How a nanobody's contacts shape its predicted grip on a DUF3006 domain

The target is a DUF3006 domain-containing protein from a Clostridiales bacterium, and the binder is a nanobody, a single antibody domain that meets its target mostly through three loops, CDR1, CDR2 and CDR3. Every structure here is computed rather than measured, and so is every verdict on binding, which rests on how favorable the modeled interface looks. Whether any of these designs binds in reality is unknown. Residues are numbered sequentially along each chain shown, so the nanobody numbers follow no antibody scheme.

Target sequence: MIDRFLSYSLRWACPIKLVYLQDGQMKTGNITVVSLGEDSFEYTTARKKTPQTMQVADVLAASYARGDDGDTLKKERQAQEKETDEG

Starting nanobody: QVQLVESGGGLVQAGGSLRLSCAASGFTSSIYFSRWYRQAPGKEREWVAAIDDETGSTYYADSVKGRFTISRDNAKNTVYLQMNSLKPEDTAVYYCNVIGRGSSSLLRAYWGQGTQVTVSA

Modelled complex:
Amino acid sequence: MIDRFLSYSLRWACPIKLVYLQDGQMKTGNITVVSLGEDSFEYTTARKKTPQTMQVADVLAASYARGDDGDTLKKERQAQEKETDEG
Amino acid sequence: QVQLVESGGGLVQAGGSLRLSCAASGFTSSIYFSRWYRQAPGKEREWVAAIDDETGSTYYADSVKGRFTISRDNAKNTVYLQMNSLKPEDTAVYYCNVIGRGSSSLLRAYWGQGTQVTVSA
């Protein structure tokens, strides 16, 4: 489930909201994924544009960022695919 | 080593057509997601079109819908942008962007060097 949000952020170069562990403490923040590996990924934030690394195992939850409802963007873009049947 | 080489840009009159190509090499696995961006002088880079290489789904910015078509030739590992009904406002450097695996196991975005498209009135 978390994989889906990481992939979405990479595909569309857009921020997602993560809940994650850092030094044993729960943190929350918006991040944009710039690379994705099996065990880790690189990301940027609004404050730091230089890529940082996080372990996938340290991510507790992921969701769309404020102002990005994900489903609306997908529906609008995928509606073009359905409309190709009109001709 | 990953390389993305754009070609097909040039000077064209308004109403004309161009086909851009982005030849990809050096990827160690299938390409995952491909995009075209453009940047006009003095403006921010903007997204133009995308294709999901796994599903074949295509996506377009509103400013180009109905005029531009993104496609891919898997045998040639090449992404295309067919641009019809060109307008002077389409003048920009066009960049290919590909998400895939190069020399590491990481999925990452790679950028081409860009190809100039100039549309005269």

In the starting model, the nanobody sits against a helical stretch of the target, Leu10 to Trp12, and a nearby strand, Val34 to Leu36. From CDR1, Tyr32 hydrogen-bonds to the target's Ser7 and lies against Arg11, Phe33 covers Arg11 and Trp12, and Arg35 hydrogen-bonds to the backbone of Arg11. In CDR2, Asp52 forms a salt bridge with Arg11, while Ala50 and Tyr59 join the framework residue Trp47 against Trp12. In CDR3, Ile99 rests on Leu10 and Arg11, Leu106 and Leu107 reach the strand, and Arg108 pairs with the target's Glu42. Each trial below changes one or two nanobody residues in the best design so far, called the parent sequence.

Trial 1 makes two substitutions in CDR3: valine in place of Ile99 and isoleucine in place of Arg108. Ile99 packs against the target's Leu10 and Arg11, while Arg108 touches Ser35 and forms the salt bridge with Glu42. Put simply, the pair is predicted to make this binder stick to the target less tightly, and the parent sequence stays as it was. The model finds no reliable placement for the variant, so there are no new contacts to read. Isoleucine has no charge to offer Glu42, which may be part of the reason, but the two changes cannot be separated.

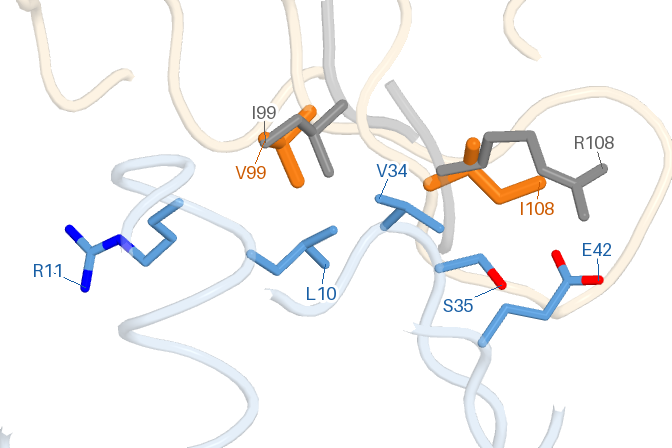
Close-up of valine in place of Ile99 and isoleucine in place of Arg108, with the old side chains gray, the new ones orange and the target's residues, including Leu10, Arg11, Ser35 and Glu42, blue. Each close-up shows one of several predicted models, with close polar atoms joined by dashes; the text counts only contacts that most of the models share.

Trial 2 puts proline in place of Arg35, the CDR1 residue whose side chain hydrogen-bonds to the backbone of the target's Arg11. Modeling suggests that, upon this substitution, the binder gains a large amount of affinity for the target, and proline is carried forward. Pro35 itself has only marginal contact with Arg11. The nanobody shifts, however, and other residues gain contacts: Tyr37 hydrogen-bonds to the backbone of Trp12, Leu107 packs on Leu10, and the backbone of Ala109 bonds with that of Val34. The gain probably comes from this resettling, since proline's side chain cannot replace the lost hydrogen bond.

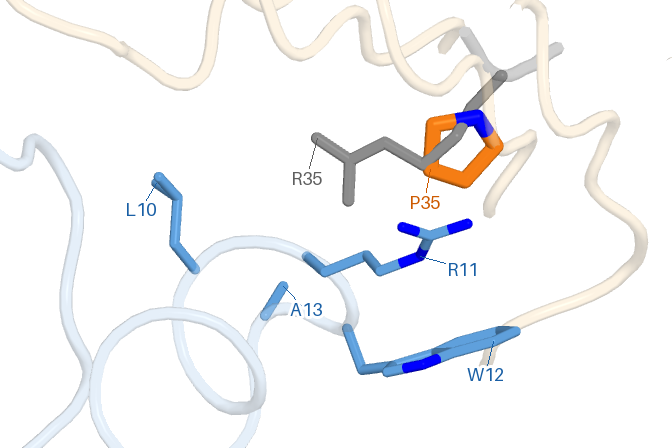
Close-up of proline in place of Arg35, near the target's Leu10, Arg11, Trp12 and Ala13.

Trial 3 tries tryptophan in place of Phe33, the CDR1 residue that covers the target's Arg11 and Trp12. The tryptophan variant shows essentially unchanged predicted binding, so the parent sequence keeps phenylalanine. Trp33 covers the same two residues and adds a hydrogen bond to the backbone of Arg11. Both side chains are large and aromatic, which may be why they look interchangeable here; the extra bond brings no visible benefit.

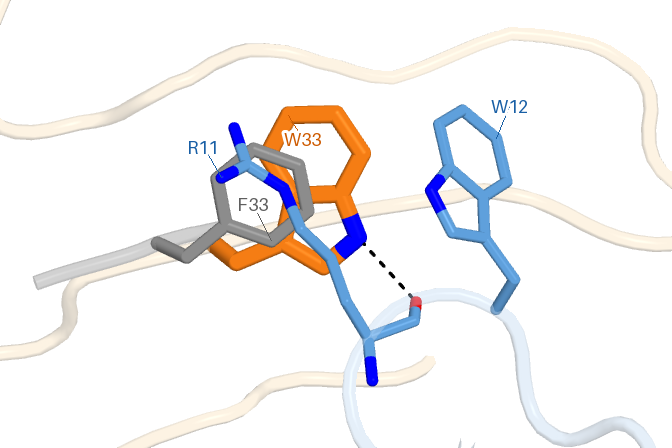
Close-up of tryptophan in place of Phe33, beside the target's Arg11 and Trp12.

Trial 4 combines leucine in place of Phe33 with proline in place of Ile99. In the parent sequence, Phe33 still lies over Arg11 and Trp12, and Ile99 now packs on Leu10 alone. Probably, this pair leaves the binder holding the target far less tightly, and neither change is kept. No dependable pose emerges for the variant. Leucine lacks the aromatic ring that phenylalanine and tryptophan share, and proline is a smaller greasy contact than isoleucine; either loss could contribute, and the trial does not say which matters more.

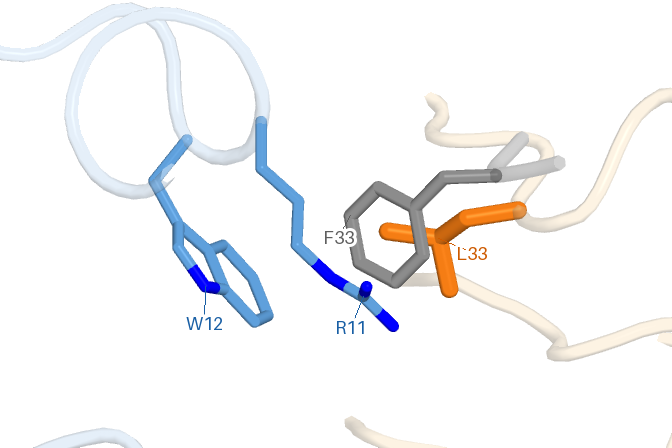
Close-up of leucine in place of Phe33, laid onto the earlier design's pose, with the target's Arg11 and Trp12.

Trial 5 returns to tryptophan in place of Phe33, this time alongside glutamate in place of Tyr32. Since the shift that came with Pro35, Tyr32 has had no steady contact with the target, while Phe33 still covers Arg11 and Trp12. In the model, the two substitutions together render the binder stickier toward the target, and both are carried forward. Trp33 again covers both residues and hydrogen-bonds to the backbone of Arg11, and after a small shift Tyr59 packs on Lys75. Tryptophan alone made no difference in the same parent, so the gain seems to need Glu32, yet Glu32 makes no steady contact and the contacts do not explain its role.

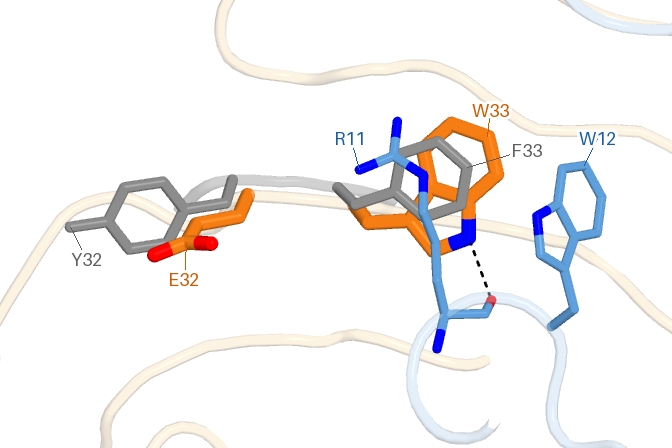
Close-up of tryptophan in place of Phe33 and glutamate in place of Tyr32, with the target's Arg11 and Trp12.

Trial 6 changes CDR2 twice: serine in place of Asp52 and aspartate in place of Gly56. Asp52 holds the salt bridge with the target's Arg11; Gly56 touches nothing steadily. Put simply, the double change is predicted to make this binder stick to the target less tightly, and the parent sequence stands. Neither Ser52 nor Asp56 makes a steady contact. Serine is uncharged and cannot keep the salt bridge, the likeliest reason, and the new negative charge at 56 does not take over that job.

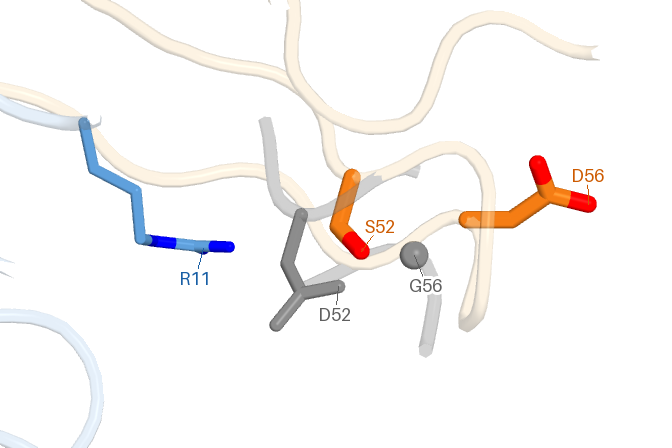
Close-up of serine in place of Asp52 and aspartate in place of Gly56, with the target's Arg11.

Trial 7 places phenylalanine where Leu107 sits in CDR3. Leu107 packs on the target's Leu10, and its backbone pairs with that of Leu36. Modeling suggests that, upon this substitution, the binder loses a great deal of affinity for the target, so leucine stays. The backbone bond to Leu36 survives, but the packing on Leu10 does not. The pose also moves, with Trp47 and Tyr59 leaving Lys75 and Trp47 meeting Leu73 instead. Phenylalanine is greasy too, so its greater bulk is the more plausible problem.

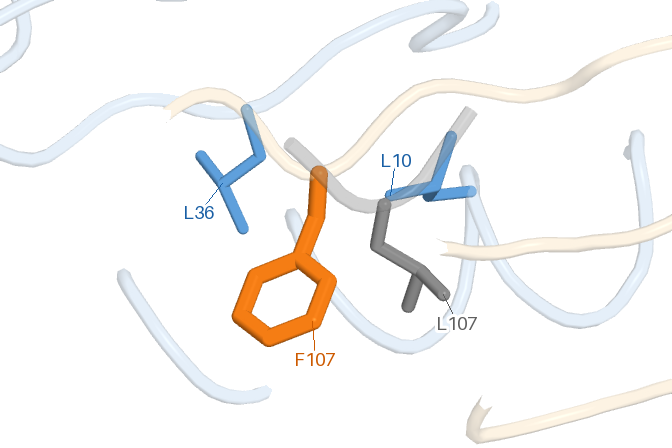
Close-up of phenylalanine in place of Leu107, near the target's Leu10 and Leu36.

Trial 8 puts alanine in place of Thr58, a CDR2 residue with no steady contact with the target. The alanine variant shows about the same predicted binding as the parent sequence, which therefore keeps threonine. Ala58 makes no steady contact either. The pose shifts enough for Trp47 and Tyr59 to lose their packing on Lys75, which hints that those contacts add little to the prediction.

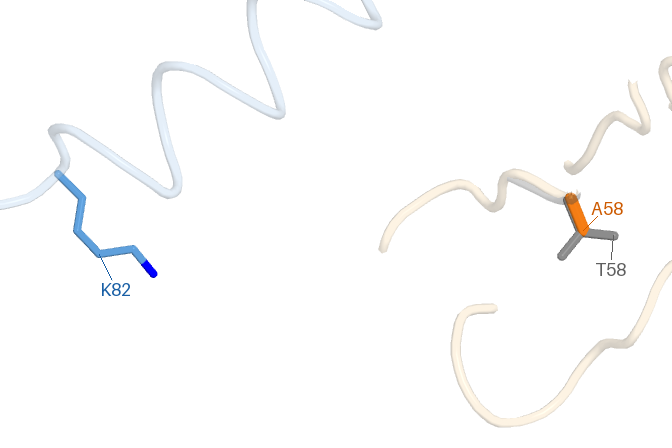
Close-up of alanine in place of Thr58, with the target's Lys82.

Trial 9 pairs glutamine in place of Trp33 with phenylalanine in place of Ala109. Trp33 covers Arg11 and Trp12 and bonds to the backbone of Arg11; Ala109, in CDR3, joins its backbone to that of the target's Val34. Probably, these changes leave the binder holding the target much less tightly, and both are dropped. The model cannot place this variant with any assurance. Glutamine is polar and has no aromatic ring to lay over Trp12, a likely weakness, though the bulkier residue at 109 may also do harm.

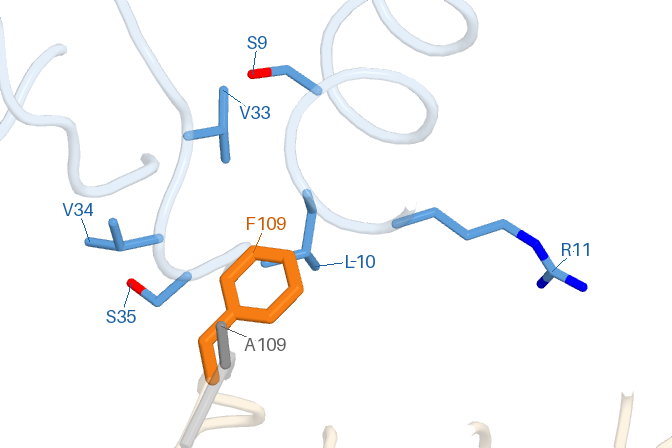
Close-up of phenylalanine in place of Ala109, laid onto the earlier design's pose, near target residues including Leu10, Val34 and Ser35.

Trial 10 introduces glutamate in place of Thr58 and phenylalanine in place of Ile99. Thr58 has no steady contact, and Ile99 packs on the target's Leu10. In the model, the pair renders the binder less sticky toward the target, and the parent sequence remains. Phe99 actually touches more, reaching both Leu10 and Arg11, and Leu107 packs on Leu36. But the pose shifts, and the hydrogen bonds from Tyr37 to Trp12 and from Ala109 to Val34 disappear, along with the packing of Trp111 on Ala13. The larger ring at 99 may force that shift, though Glu58 cannot be ruled out.

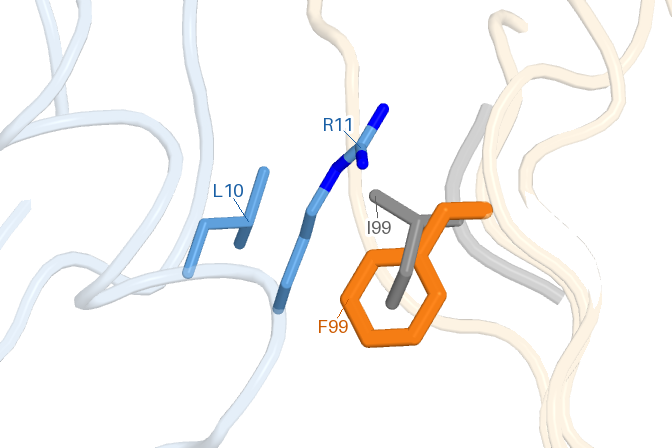
Close-up of phenylalanine in place of Ile99, with the old binder laid onto the new pose, near the target's Leu10 and Arg11.

Trial 11 swaps Arg108 for tyrosine. In the parent sequence, this CDR3 arginine packs on the target's Ser35 and forms the salt bridge with Glu42. Put simply, tyrosine here is predicted to make this binder stick to the target far less tightly, and arginine is retained. Tyr108 still packs on Ser35, but the salt bridge is gone, and Tyr59 leaves Lys75. With no positive charge to meet Glu42, tyrosine probably gives up the more valuable half of arginine's work.

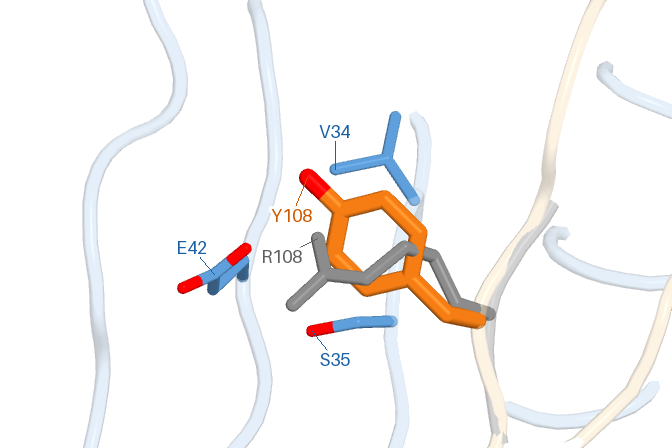
Close-up of tyrosine in place of Arg108, with the target's Val34, Ser35 and Glu42.

Trial 12 tests leucine in place of Trp33 by itself. Trp33 packs on the target's Arg11 and Trp12 and hydrogen-bonds to the backbone of Arg11. Modeling suggests that, upon this substitution, the binder loses much of its affinity for the target, and tryptophan stays. Leu33 still touches both residues, and after a shift Ala50 and Tyr59 pack on Trp12 while Ile99 reaches Arg11. These added contacts do not make up the difference. Leucine has neither the aromatic surface nor a side chain able to hydrogen-bond, which is the likely reason.

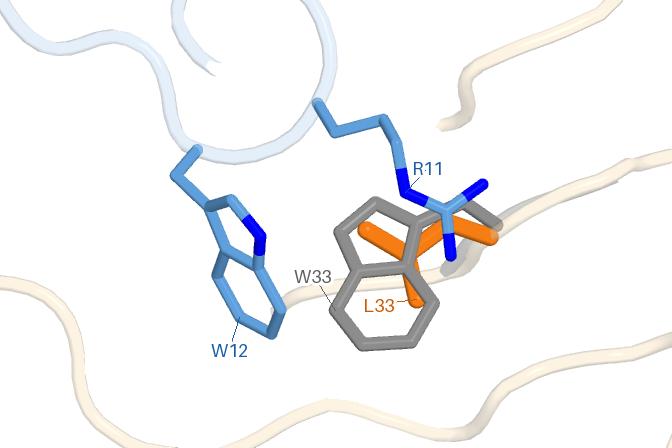
Close-up of leucine in place of Trp33, beside the target's Arg11 and Trp12.

Trial 13 combines glycine in place of Trp33 with arginine in place of Leu106. Trp33 has the role just described, and Leu106, in CDR3, packs on the target's Ser35 and Leu36. The double variant shows far poorer predicted binding, and the parent sequence is unchanged. No trustworthy pose is found. Glycine has no side chain with which to cover Arg11 and Trp12, probably a serious loss, so the trial says little about arginine at 106.

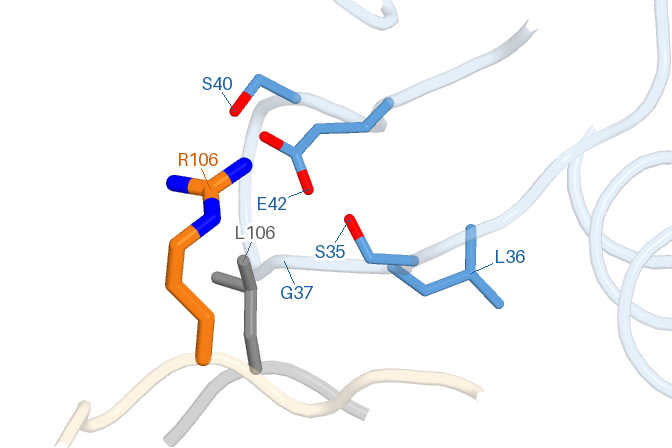
Close-up of arginine in place of Leu106, laid onto the earlier design's pose, near target residues including Ser35, Leu36 and Glu42.

Trial 14 puts tyrosine in place of Pro35, which has only marginal contact with Arg11. Probably, this substitution leaves the binder holding the target far less tightly, so proline stays. The variant gets no pose worth interpreting. Tyrosine, like the original arginine, is much larger than proline, and a bulky side chain may simply not suit this spot.

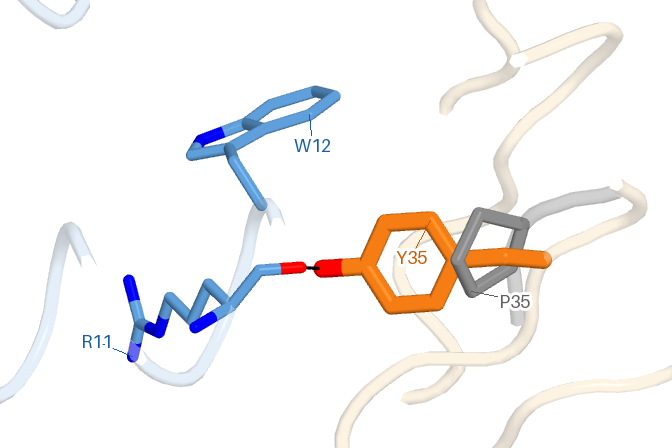
Close-up of tyrosine in place of Pro35, with the target's Arg11 and Trp12.

Trial 15 places lysine at position 52, replacing the aspartate that forms a salt bridge with the target's Arg11. In the model, this substitution renders the binder far less sticky toward the target, and aspartate is kept. Lys52 brings a positive charge close to the positive charge of Arg11, and the pose shifts. Repulsion in place of attraction is the natural explanation.

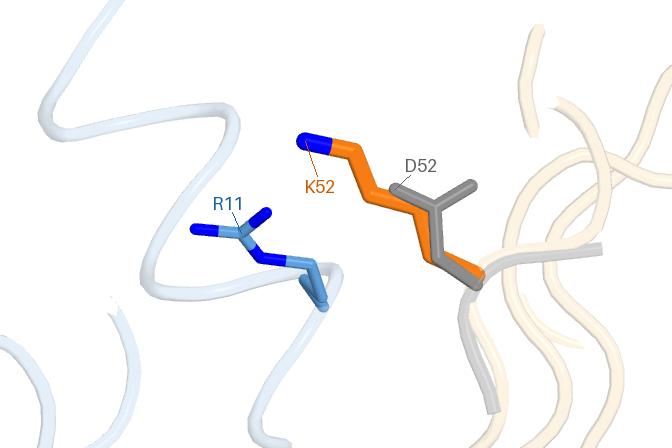
Close-up of lysine in place of Asp52, near the target's Arg11.

Trial 16 tries tyrosine in place of the same Asp52 and its salt bridge with Arg11. Put simply, the change is predicted to make this binder stick to the target far less tightly, and aspartate holds its place. Tyr52 does engage Arg11, both packing on it and hydrogen-bonding to it, while Trp47 and Tyr59 lose Lys75 as the pose moves. An uncharged partner probably cannot make up for the missing negative charge.

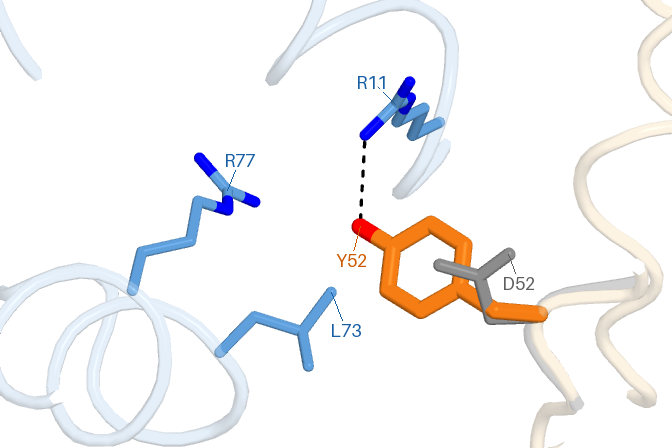
Close-up of tyrosine in place of Asp52, with the target's Arg11, Leu73 and Arg77.

Trial 17 puts asparagine in place of Leu106, which packs on the target's Ser35 and Leu36. Modeling suggests that, upon this substitution, the binder gains affinity for the target, and asparagine is carried forward. Asn106 hydrogen-bonds to Ser35 and packs on Leu36 and Gly37, and Arg108 gains a hydrogen bond to Ser35 as well. A polar side chain likely suits the polar Ser35 better than leucine does.

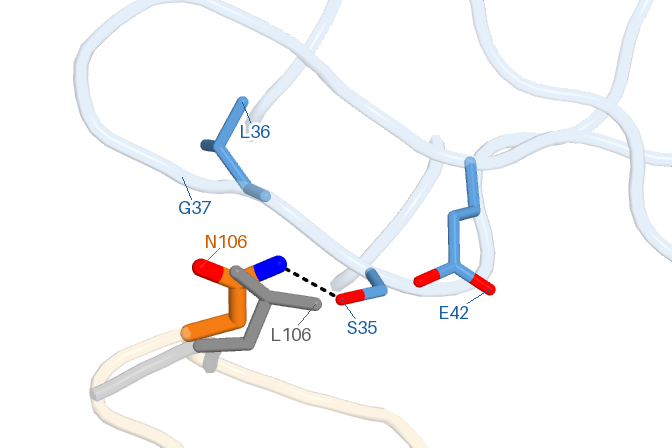
Close-up of asparagine in place of Leu106, with the target's Ser35, Leu36, Gly37 and Glu42.

Trial 18 substitutes valine for Thr55, a CDR2 residue with no steady contact with the target. The valine variant shows about the same predicted binding, and the parent sequence keeps threonine. Val55 makes no steady contact either, which fits the lack of effect.

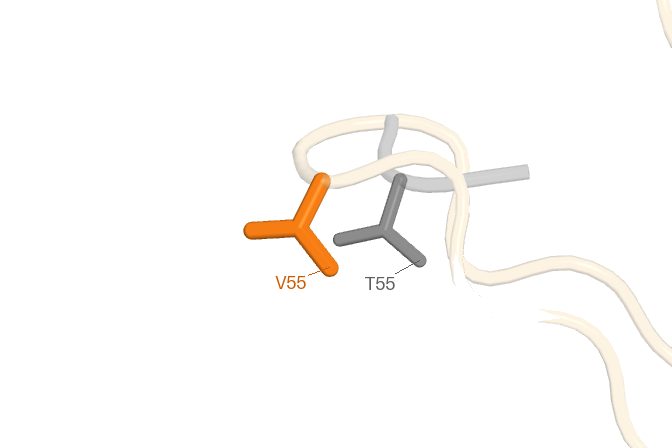
Close-up of valine in place of Thr55, with no target residue close enough to be drawn.

The best design overall is therefore the one from trial 17. It differs from the start by glutamate at 32, tryptophan at 33, proline at 35 and asparagine at 106, and its predicted binding is far better than the starting design's, though the model is only moderately confident in its interface.

Best nanobody: QVQLVESGGGLVQAGGSLRLSCAASGFTSSIEWSPWYRQAPGKEREWVAAIDDETGSTYYADSVKGRFTISRDNAKNTVYLQMNSLKPEDTAVYYCNVIGRGSSSNLRAYWGQGTQVTVSA

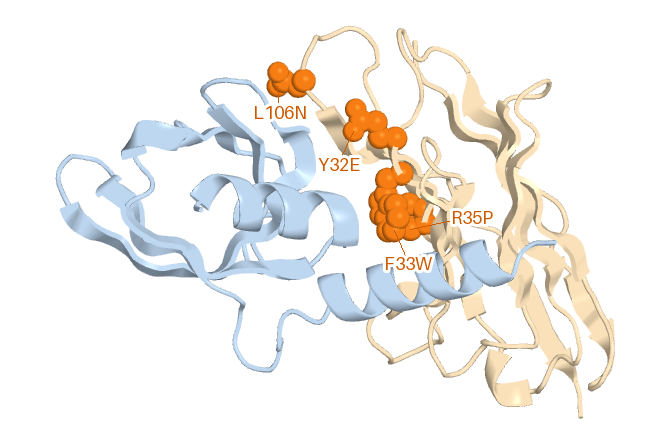
The whole final complex, with the target pale blue, the nanobody pale orange and the side chains that differ from the start shown as orange spheres.

What, then, does this target want from a binder? Above all, the predictions favor a large aromatic side chain at position 33, over the target's Arg11 and Trp12. Phenylalanine and tryptophan perform alike when swapped alone, and leucine is much weaker; glutamine and glycine also do badly, though only in company with other changes. Position 52 wants a negative charge for Arg11: lysine and tyrosine both fail clearly, and serine does worse in a pair. Position 108 wants a positive charge for Glu42, since touching Ser35 alone is not enough.

Around these anchors, fit matters. Position 35 favors compact proline over arginine or tyrosine, and position 107 favors leucine, which reaches Leu10, over phenylalanine. Position 106 does better with asparagine, which can hydrogen-bond to Ser35, than with leucine. Isoleucine at 99 outlasts valine, proline and phenylalanine, but each was tested beside another change, so that preference is less certain, as is the need for a small residue at 109. Glutamate at 32 appears to help in combination with Trp33, for reasons the contacts do not show. Positions 55 and 58 tolerate a small, uncharged substitution with little effect.

The things to avoid are losing or reversing a charge that faces Arg11 or Glu42, trading away the aromatic at 33, and adding bulk at 35 or 107. It is also unwise to judge a design by its number of contacts: several variants gain new ones and are still predicted to bind less well.